# Mutations in a nanobody designed against a phosphate transport regulator

The target was a phosphate transport regulator from unclassified Elusimicrobiota.

Target sequence: MAFNFMPKEEKFFDFLTQQALNLTRAAEYFKAAVKDGVLDEAEVKKMRDLEHEGDTLAHEITDMLNRTFITPIDREDIYALANSLDDVLDLLNAMANRIKLYKIKPNDEYFAQFIDLLDQSAASLAKAVEHLHDTKRARRVLDHCIEVNRLENLGDAVREKAISHLFENEKDPMAVIKWKEIYETAEGALDKCEHVAKLIESILVKHG

Starting nanobody, numbered sequentially along its chain: EVQLVESGGGLVQAGGSLRLSCVASGIISKTAALAWYRQPPGNERDWVATIYLGLTDYADSVKGRFTVSRDNAKNTLYLQMNSLEPEDTATYYCWDTKNDIWGQGTLVTVSS

Predicted starting complex, target first:
Amino acid sequence: MAFNFMPKEEKFFDFLTQQALNLTRAAEYFKAAVKDGVLDEAEVKKMRDLEHEGDTLAHEITDMLNRTFITPIDREDIYALANSLDDVLDLLNAMANRIKLYKIKPNDEYFAQFIDLLDQSAASLAKAVEHLHDTKRARRVLDHCIEVNRLENLGDAVREKAISHLFENEKDPMAVIKWKEIYETAEGALDKCEHVAKLIESILVKHG
Amino acid sequence: EVQLVESGGGLVQAGGSLRLSCVASGIISKTAALAWYRQPPGNERDWVATIYLGLTDYADSVKGRFTVSRDNAKNTLYLQMNSLEPEDTATYYCWDTKNDIWGQGTLVTVSS
């Protein structure tokens, strides 16, 4: 059982990597569902299942922190990183639930752009987390963190265009309220990705 | 298998202009966010510009002087660099961040 004799230091990074990879799976799945233009009961259930998997990984990290006296990086940083990764996944799940609840077709141009940016942000975060333990790859980790920040800035621009277009062109005030909330949640998820990237950058400075 | 190839670098006097190209040799997503980075001699790589579906963002040091653009039909990313300064001397790279693919770079030297 090769997994069972991994050093505790490697186990923390392994769980964080699994968390980040689970986030990439959730983002890819959600992007595909949005492309199909339908997000019904089956898709929402799949998103919830992926959210539960992420939640389980976050709890595994917390349990291991409670049992471990010496950690490879600051305990507060491990906890913050685990929780922040889980928060991104929670926001993805919240968007899926809101689209279903509001009975909205997820075929909106701006929403697709947000989800596409989130997919790319999740991929970069996974690359950063995957290499976090390896000081020889610190430059790659930083490059990905910088990219996540840039994708969030692009998300701000998409949000401005989306809100402007929505208020100018949507005549149903109830649709305006629903889409405004969805756009804000989507941009909020990109903000959280940037927050995760900043945590990773801080860890590199402390640990390097 | 995608590869990125930068071109258009060279020697230019301060105040001059250059246009860099980055050609992809495979198929990349038309909606992928693509970026320009640069590495000044003896220094770390710095972000320069990103483009996504016509939306652009720039490092403060290049705003108003550099313009990034993309031609999806030619599978090419461009960087128009105007009002070049000696501080812009660097090897310029393009990056497809989702696939984690970097080009080999093209050298830009700005003489005073």

All structures and outcomes were computed predictions, and none was checked by experiment.

## Round 1

The nanobody mutations Tyr52→Lys + Asp100→Tyr were expected to reduce affinity greatly. Tyr52, in CDR2, had hydrogen-bonded to target Asp116 and the Gln113 backbone and rested on Leu117. Asp100, in CDR3, had formed a salt bridge with target Arg140 and a hydrogen bond with His144. The variant could not be placed reliably and was dropped; a charge beside a hydrophobic surface and a lost ion pair were both plausible causes.

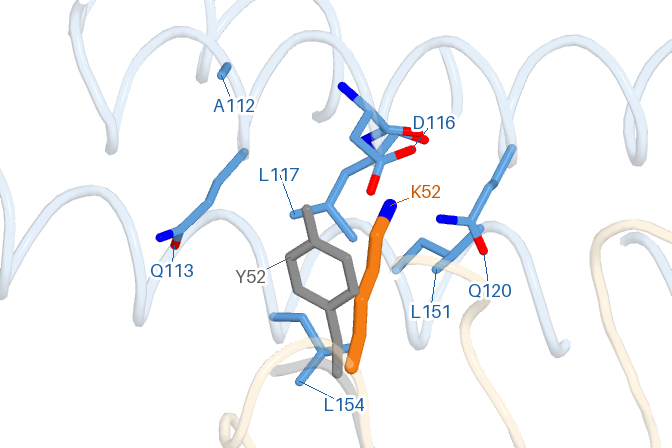
Tyr52→Lys is overlaid on the earlier pose near target Gln113, Asp116 and Leu117, with the old side chain gray, the new one orange and target residues blue. Dashes in these pictures mark polar contacts in a single prediction; the text follows the consensus of the predictions, so the two can differ.

## Round 2

With Tyr52→Leu + Thr97→Leu, the modelled interface improved, and both entered the working design. Leu52 gave up the tyrosine's hydrogen bonds and lay against target Asp116, Leu117 and Gln120. In CDR3, Leu97 kept the threonine's contact with target Glu147 and also reached Gln120. Nonpolar packing around this glutamine may have outweighed the lost bonds, although neither leucine was tested alone.

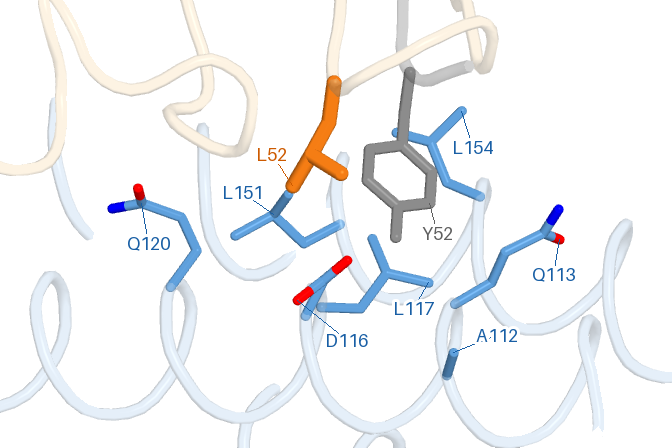
Tyr52→Leu is shown with target Asp116, Leu117 and Gln120.

## Round 3

Asp57→Asn made the modelled interface deteriorate sharply and was not kept. This CDR2 aspartate had rested against target Leu154, and the variant had no dependable placement. Its initial salt bridge to target Arg150 was already absent from the working design, so the contacts did not explain the loss.

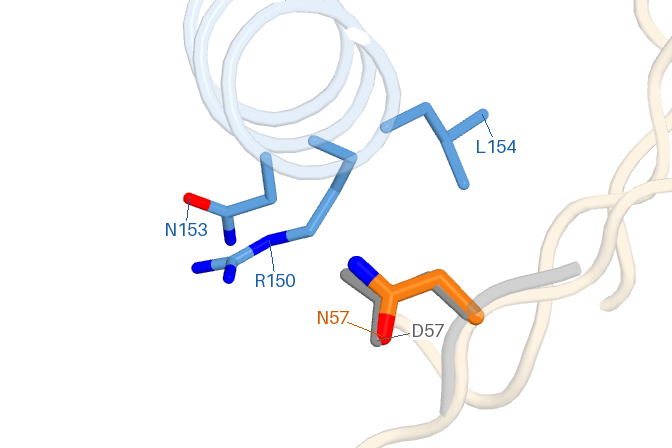
Asp57→Asn is overlaid on the earlier pose beside target Arg150, Asn153 and Leu154.

## Round 4

Lys98→Arg + Asn99→Ser, both in CDR3, were expected to enhance affinity and were carried forward. Lys98 had paired with target Asp119 but sat near the like charge of target Lys31. Arg98 formed salt bridges with target Glu28 and Asp119, hydrogen-bonded to the Asp119 backbone and contacted Ala123. Its broad guanidinium group probably suited this acidic patch. Nanobody residue 99 made no lasting contact in either form, but an indirect contribution remained possible.

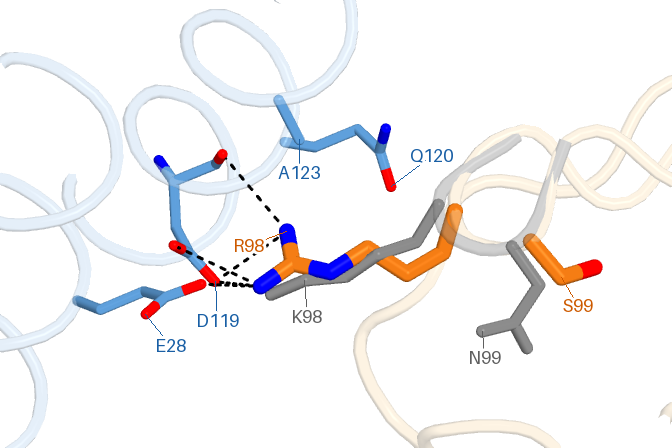
Lys98→Arg + Asn99→Ser are shown with target Glu28, Asp119 and Ala123.

## Round 5

Asp57→Asn, applied to the updated working design, was again expected to reduce affinity greatly and was discarded. Aspartate had still touched target Leu154, whereas the asparagine variant could not be positioned with confidence. The cause remained unclear.

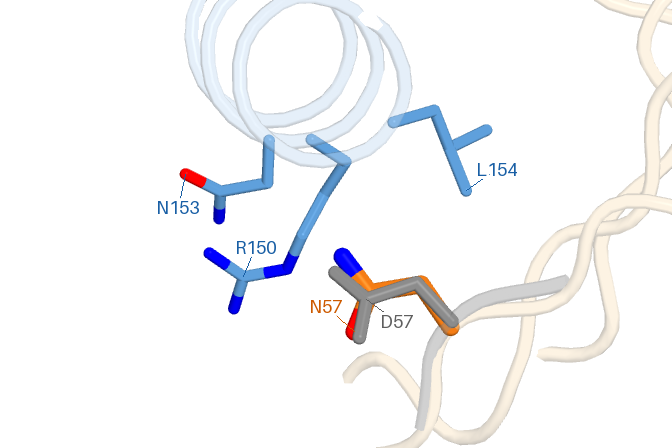
Asp57→Asn is shown near target Arg150, Asn153 and Leu154.

## Round 6

After Ala33→His + Leu53→His + Leu97→His, one in each CDR, the modelled interface deteriorated, and none was retained. The old residues had contacted target Gln120, Asp116 and Glu147, respectively. His33 now hydrogen-bonded to target Glu147, His53 to target Glu109 and Asp116, and His97 to target Gln120 and Ser124.

However, the backbone bond from nanobody residue 33 to target Gln120 disappeared, as did hydrogen bonds from nanobody Thr31 and Tyr37 to target Lys31 and Glu147. The new bonds may not have repaid these losses and the cost of burying polar rings.

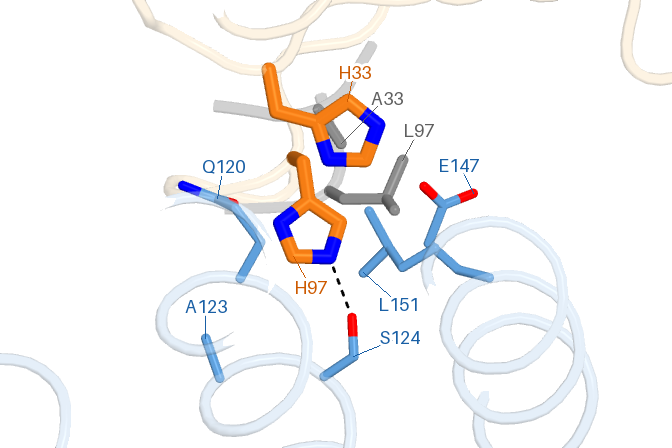
Ala33→His + Leu97→His are shown among target Gln120, Ser124, Glu147 and Leu151.

## Round 7

Ala32→Ser improved the modelled interface and joined the working design. Both versions of this CDR1 residue only grazed target Gln120. Elsewhere, nanobody Leu97 made contact with that glutamine as Leu52 lost it, and nanobody Thr31 lost contact with target Asp116. These small exchanges did not explain the gain, which may have come from loop conformation.

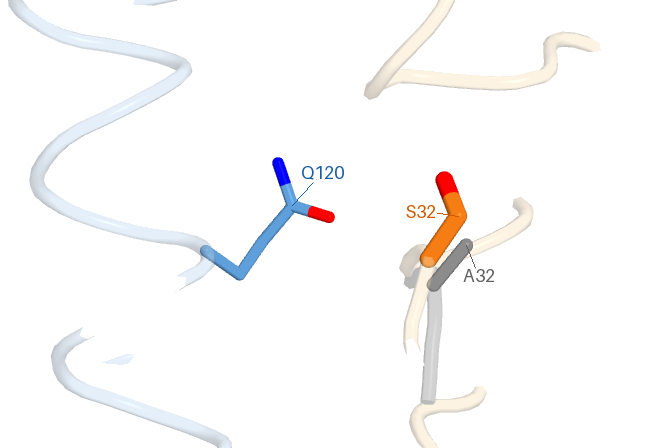
Ala32→Ser is shown beside target Gln120.

## Round 8

For Leu52→Pro + Asp100→Ser, a large reduction in affinity was expected, and the pair was rejected. Leu52 had covered target Asp116 and Leu117, while Asp100 had engaged target Lys127, Arg140 and His144. No reliable complex emerged. Proline may have distorted CDR2, and serine could not supply the salt bridge, but their effects were not separated.

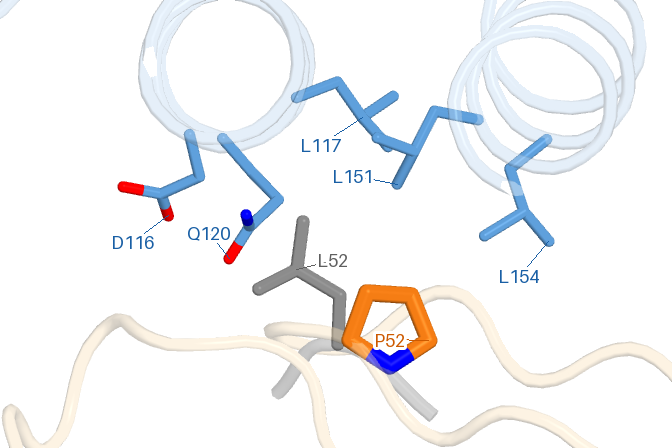
Leu52→Pro is overlaid on the earlier pose near target Asp116, Leu117 and Gln120.

## Round 9

Thr56→Met + Asp57→Ile + Trp95→Thr caused the modelled interface to deteriorate severely, leaving the working design unchanged. In CDR2, Thr56 had brushed target Leu154 and Asp57 had leaned on it; in CDR3, Trp95 had spanned target Asp143, His144 and Glu147. The variant's placement was uncertain. Losing the broad indole ring was a plausible cause, although the CDR2 mutations could also have contributed.

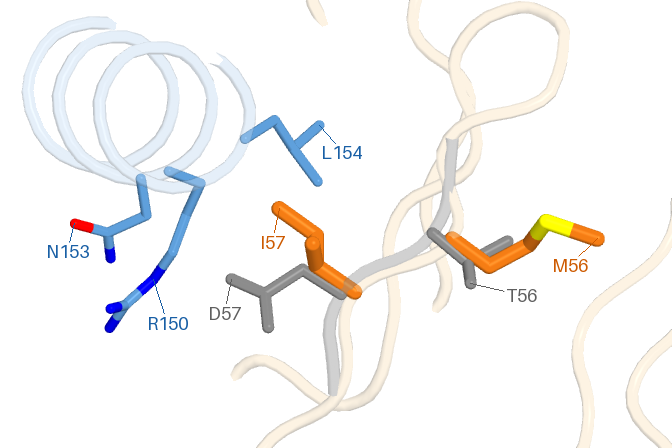
Thr56→Met + Asp57→Ile are overlaid on the earlier pose beside target Arg150, Asn153 and Leu154.

## Round 10

Asp57→Asn, now alongside Ser32, was expected to reduce affinity, though less drastically than before, and was not adopted. Asparagine preserved the contact with target Leu154. In the nanobody framework, Tyr37 gained a hydrogen bond to target Arg150, while Glu44 lost its salt bridge to target Arg139. The penalty may therefore have arisen away from the mutated site.

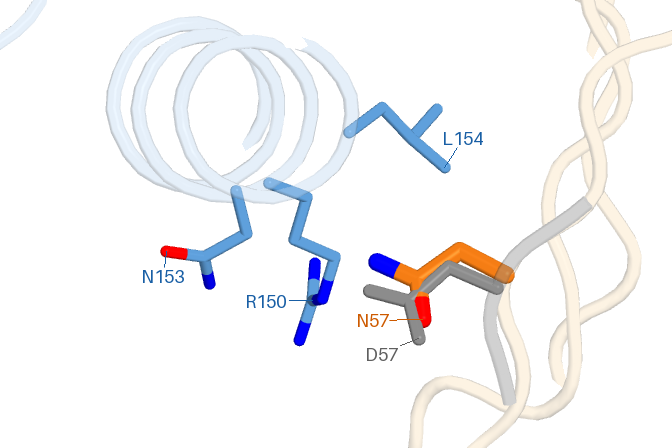
Asp57→Asn is shown with target Arg150, Asn153 and Leu154.

## Round 11

With Leu52→Tyr + Asp100→Glu, the modelled interface deteriorated greatly, and neither was kept. Tyr52 retained the leucine's contacts and recovered hydrogen bonds to target Gln113 and Asp116. Glu100 preserved the bonds to target Arg140 and His144 and added a salt bridge to Lys127.

Meanwhile, nanobody Thr31 exchanged its hold on target Lys31 for a backbone bond to Gln120, and nanobody Ala33 no longer nestled against that glutamine. The larger side chains may have shifted CDR1 unfavorably, but the contacts did not clearly account for so large a decline.

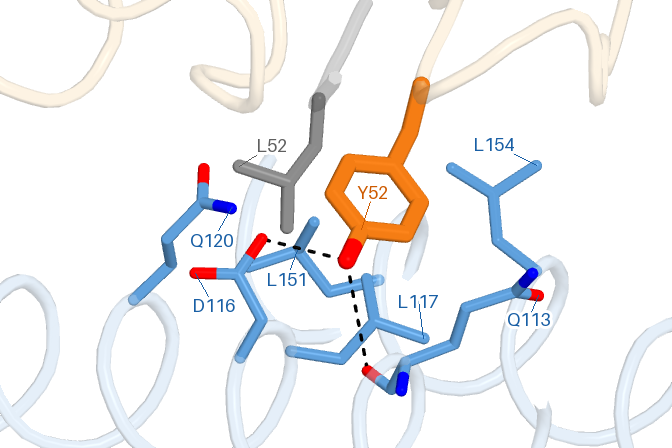
Leu52→Tyr is shown with target Gln113, Asp116, Leu117 and Gln120.

## Round 12

Gly54→Ser left the quality of the modelled interface essentially unchanged, so glycine stayed. This CDR2 position had lacked any persistent contact, and serine only skimmed target Gln113. Nanobody Arg45 lost both a salt bridge with target Asp143 and a repulsive approach to target Arg139, changes that may have offset each other.

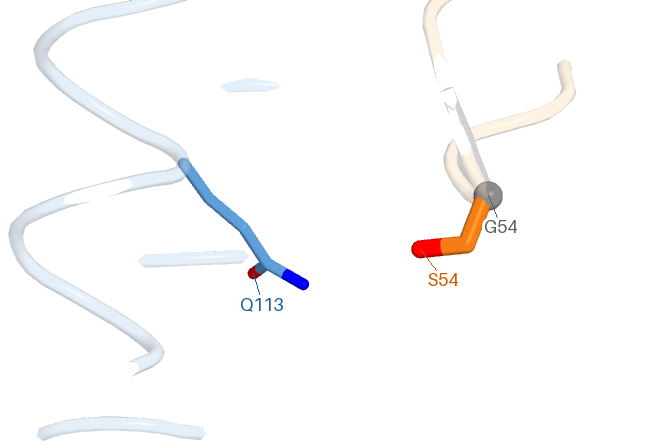
Gly54→Ser is shown beside target Gln113.

## Round 13

Together, Ser29→Asp + Thr31→Ser + Asp57→Asn were expected to enhance affinity, and all entered the working design. In CDR1, residue 29 had no stable target contact before or after, and Ser31 gave up the threonine's hydrogen bond to target Lys31, keeping only glancing contacts. Asn57 remained against target Leu154. Nanobody Tyr37 gained a hydrogen bond to target Arg150, Leu52 regained target Gln120, and Leu55 lost target Leu154.

Because Asp57→Asn alone had been unfavorable, its effect probably depended on the accompanying mutations or was outweighed by them. Unlike in round 10, nanobody Glu44 kept its salt bridge.

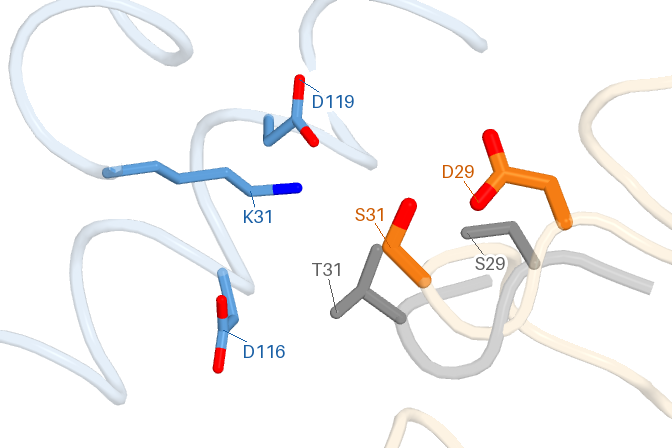
Ser29→Asp + Thr31→Ser are shown with target Lys31, Asp116 and Asp119.

## Round 14

Ser31→Gly + Ser32→Ala led to a steep deterioration of the modelled interface, and both serines were retained. Between them they had only lightly touched target Lys31, Asp119 and Gln120, yet the variant had no trustworthy placement. Such faint contacts did not explain the result; a change in CDR1 shape or flexibility was possible.

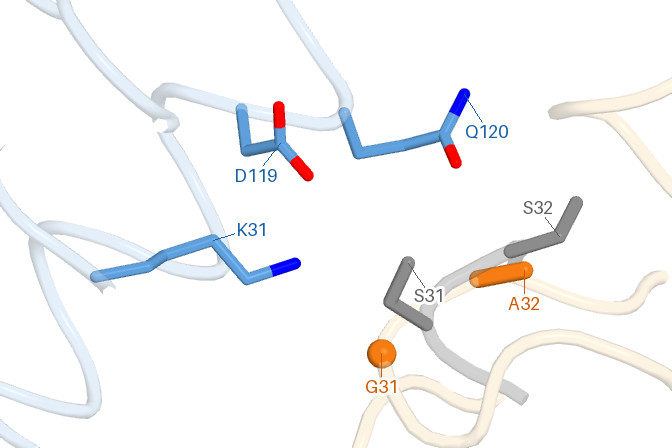
Ser31→Gly + Ser32→Ala are shown near target Lys31, Asp119 and Gln120.

## Round 15

Ser32→Pro + Leu52→Pro were expected to reduce affinity severely and were discarded. Ser32 had grazed target Gln120, and Leu52 had lain across target Asp116, Leu117 and Gln120. As with the earlier Pro52 variant, no convincing complex was obtained. Proline restricts the backbone and removes its amide hydrogen, which could have disturbed either loop.

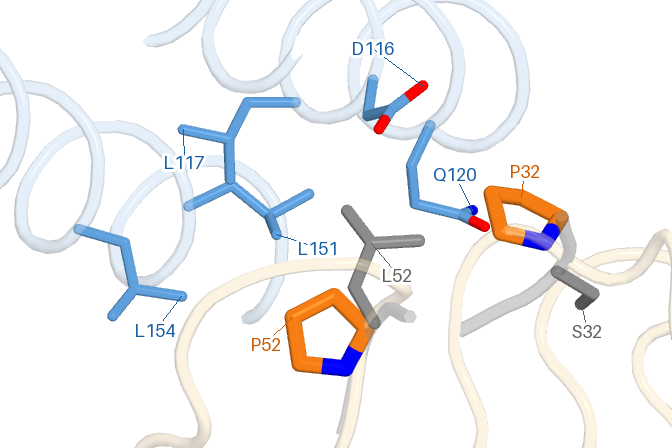
Ser32→Pro + Leu52→Pro are overlaid on the earlier pose near target Asp116, Leu117 and Gln120.

## Final design and target preferences

The best design came from round 13, and its modelled interface was greatly improved over the start and confidently predicted. It carried Ser29→Asp + Thr31→Ser + Ala32→Ser + Tyr52→Leu + Asp57→Asn + Thr97→Leu + Lys98→Arg + Asn99→Ser.

Final nanobody: EVQLVESGGGLVQAGGSLRLSCVASGIIDKSSALAWYRQPPGNERDWVATILLGLTNYADSVKGRFTVSRDNAKNTLYLQMNSLEPEDTATYYCWDLRSDIWGQGTLVTVSS

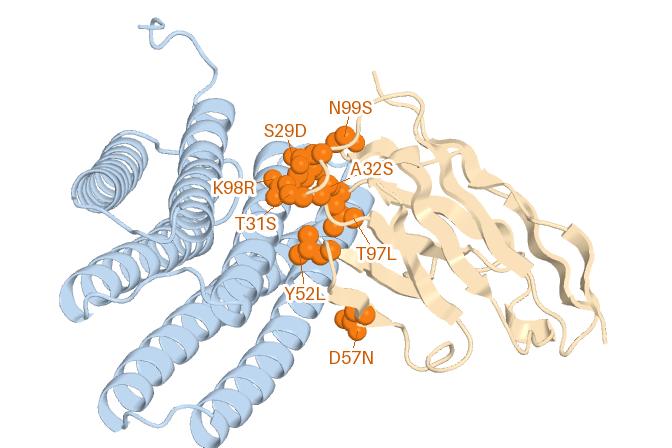
The final complex is shown with the target pale blue, the nanobody pale orange and side chains that differ from the start as orange spheres.

On this helical site, the predictions favored aliphatic side chains around target Leu117 and Gln120, supplied by nanobody Leu52, Leu55 and Leu97, with a small Ala33 bonding to the glutamine through its backbone. Nanobody Trp95 covered target Asp143 and His144, Thr50 bonded to target Glu147, and Tyr37 and Trp47 met target Arg150. Complementary charges completed the interface: nanobody Arg98, Asp100, Glu44 and Arg45 paired with target Asp119, Arg140, Arg139 and Asp143, respectively.

The predictions also favored serine at nanobody position 32 despite its faint contact, and Asn57 only together with Asp29 and Ser31. They disfavored combinations that put proline, lysine or tyrosine at position 52, replaced Trp95 or Asp100, removed the serines at 31 and 32, or introduced several histidines, although individual blame was unresolved. Extra hydrogen bonds and salt bridges did not by themselves ensure higher predicted affinity.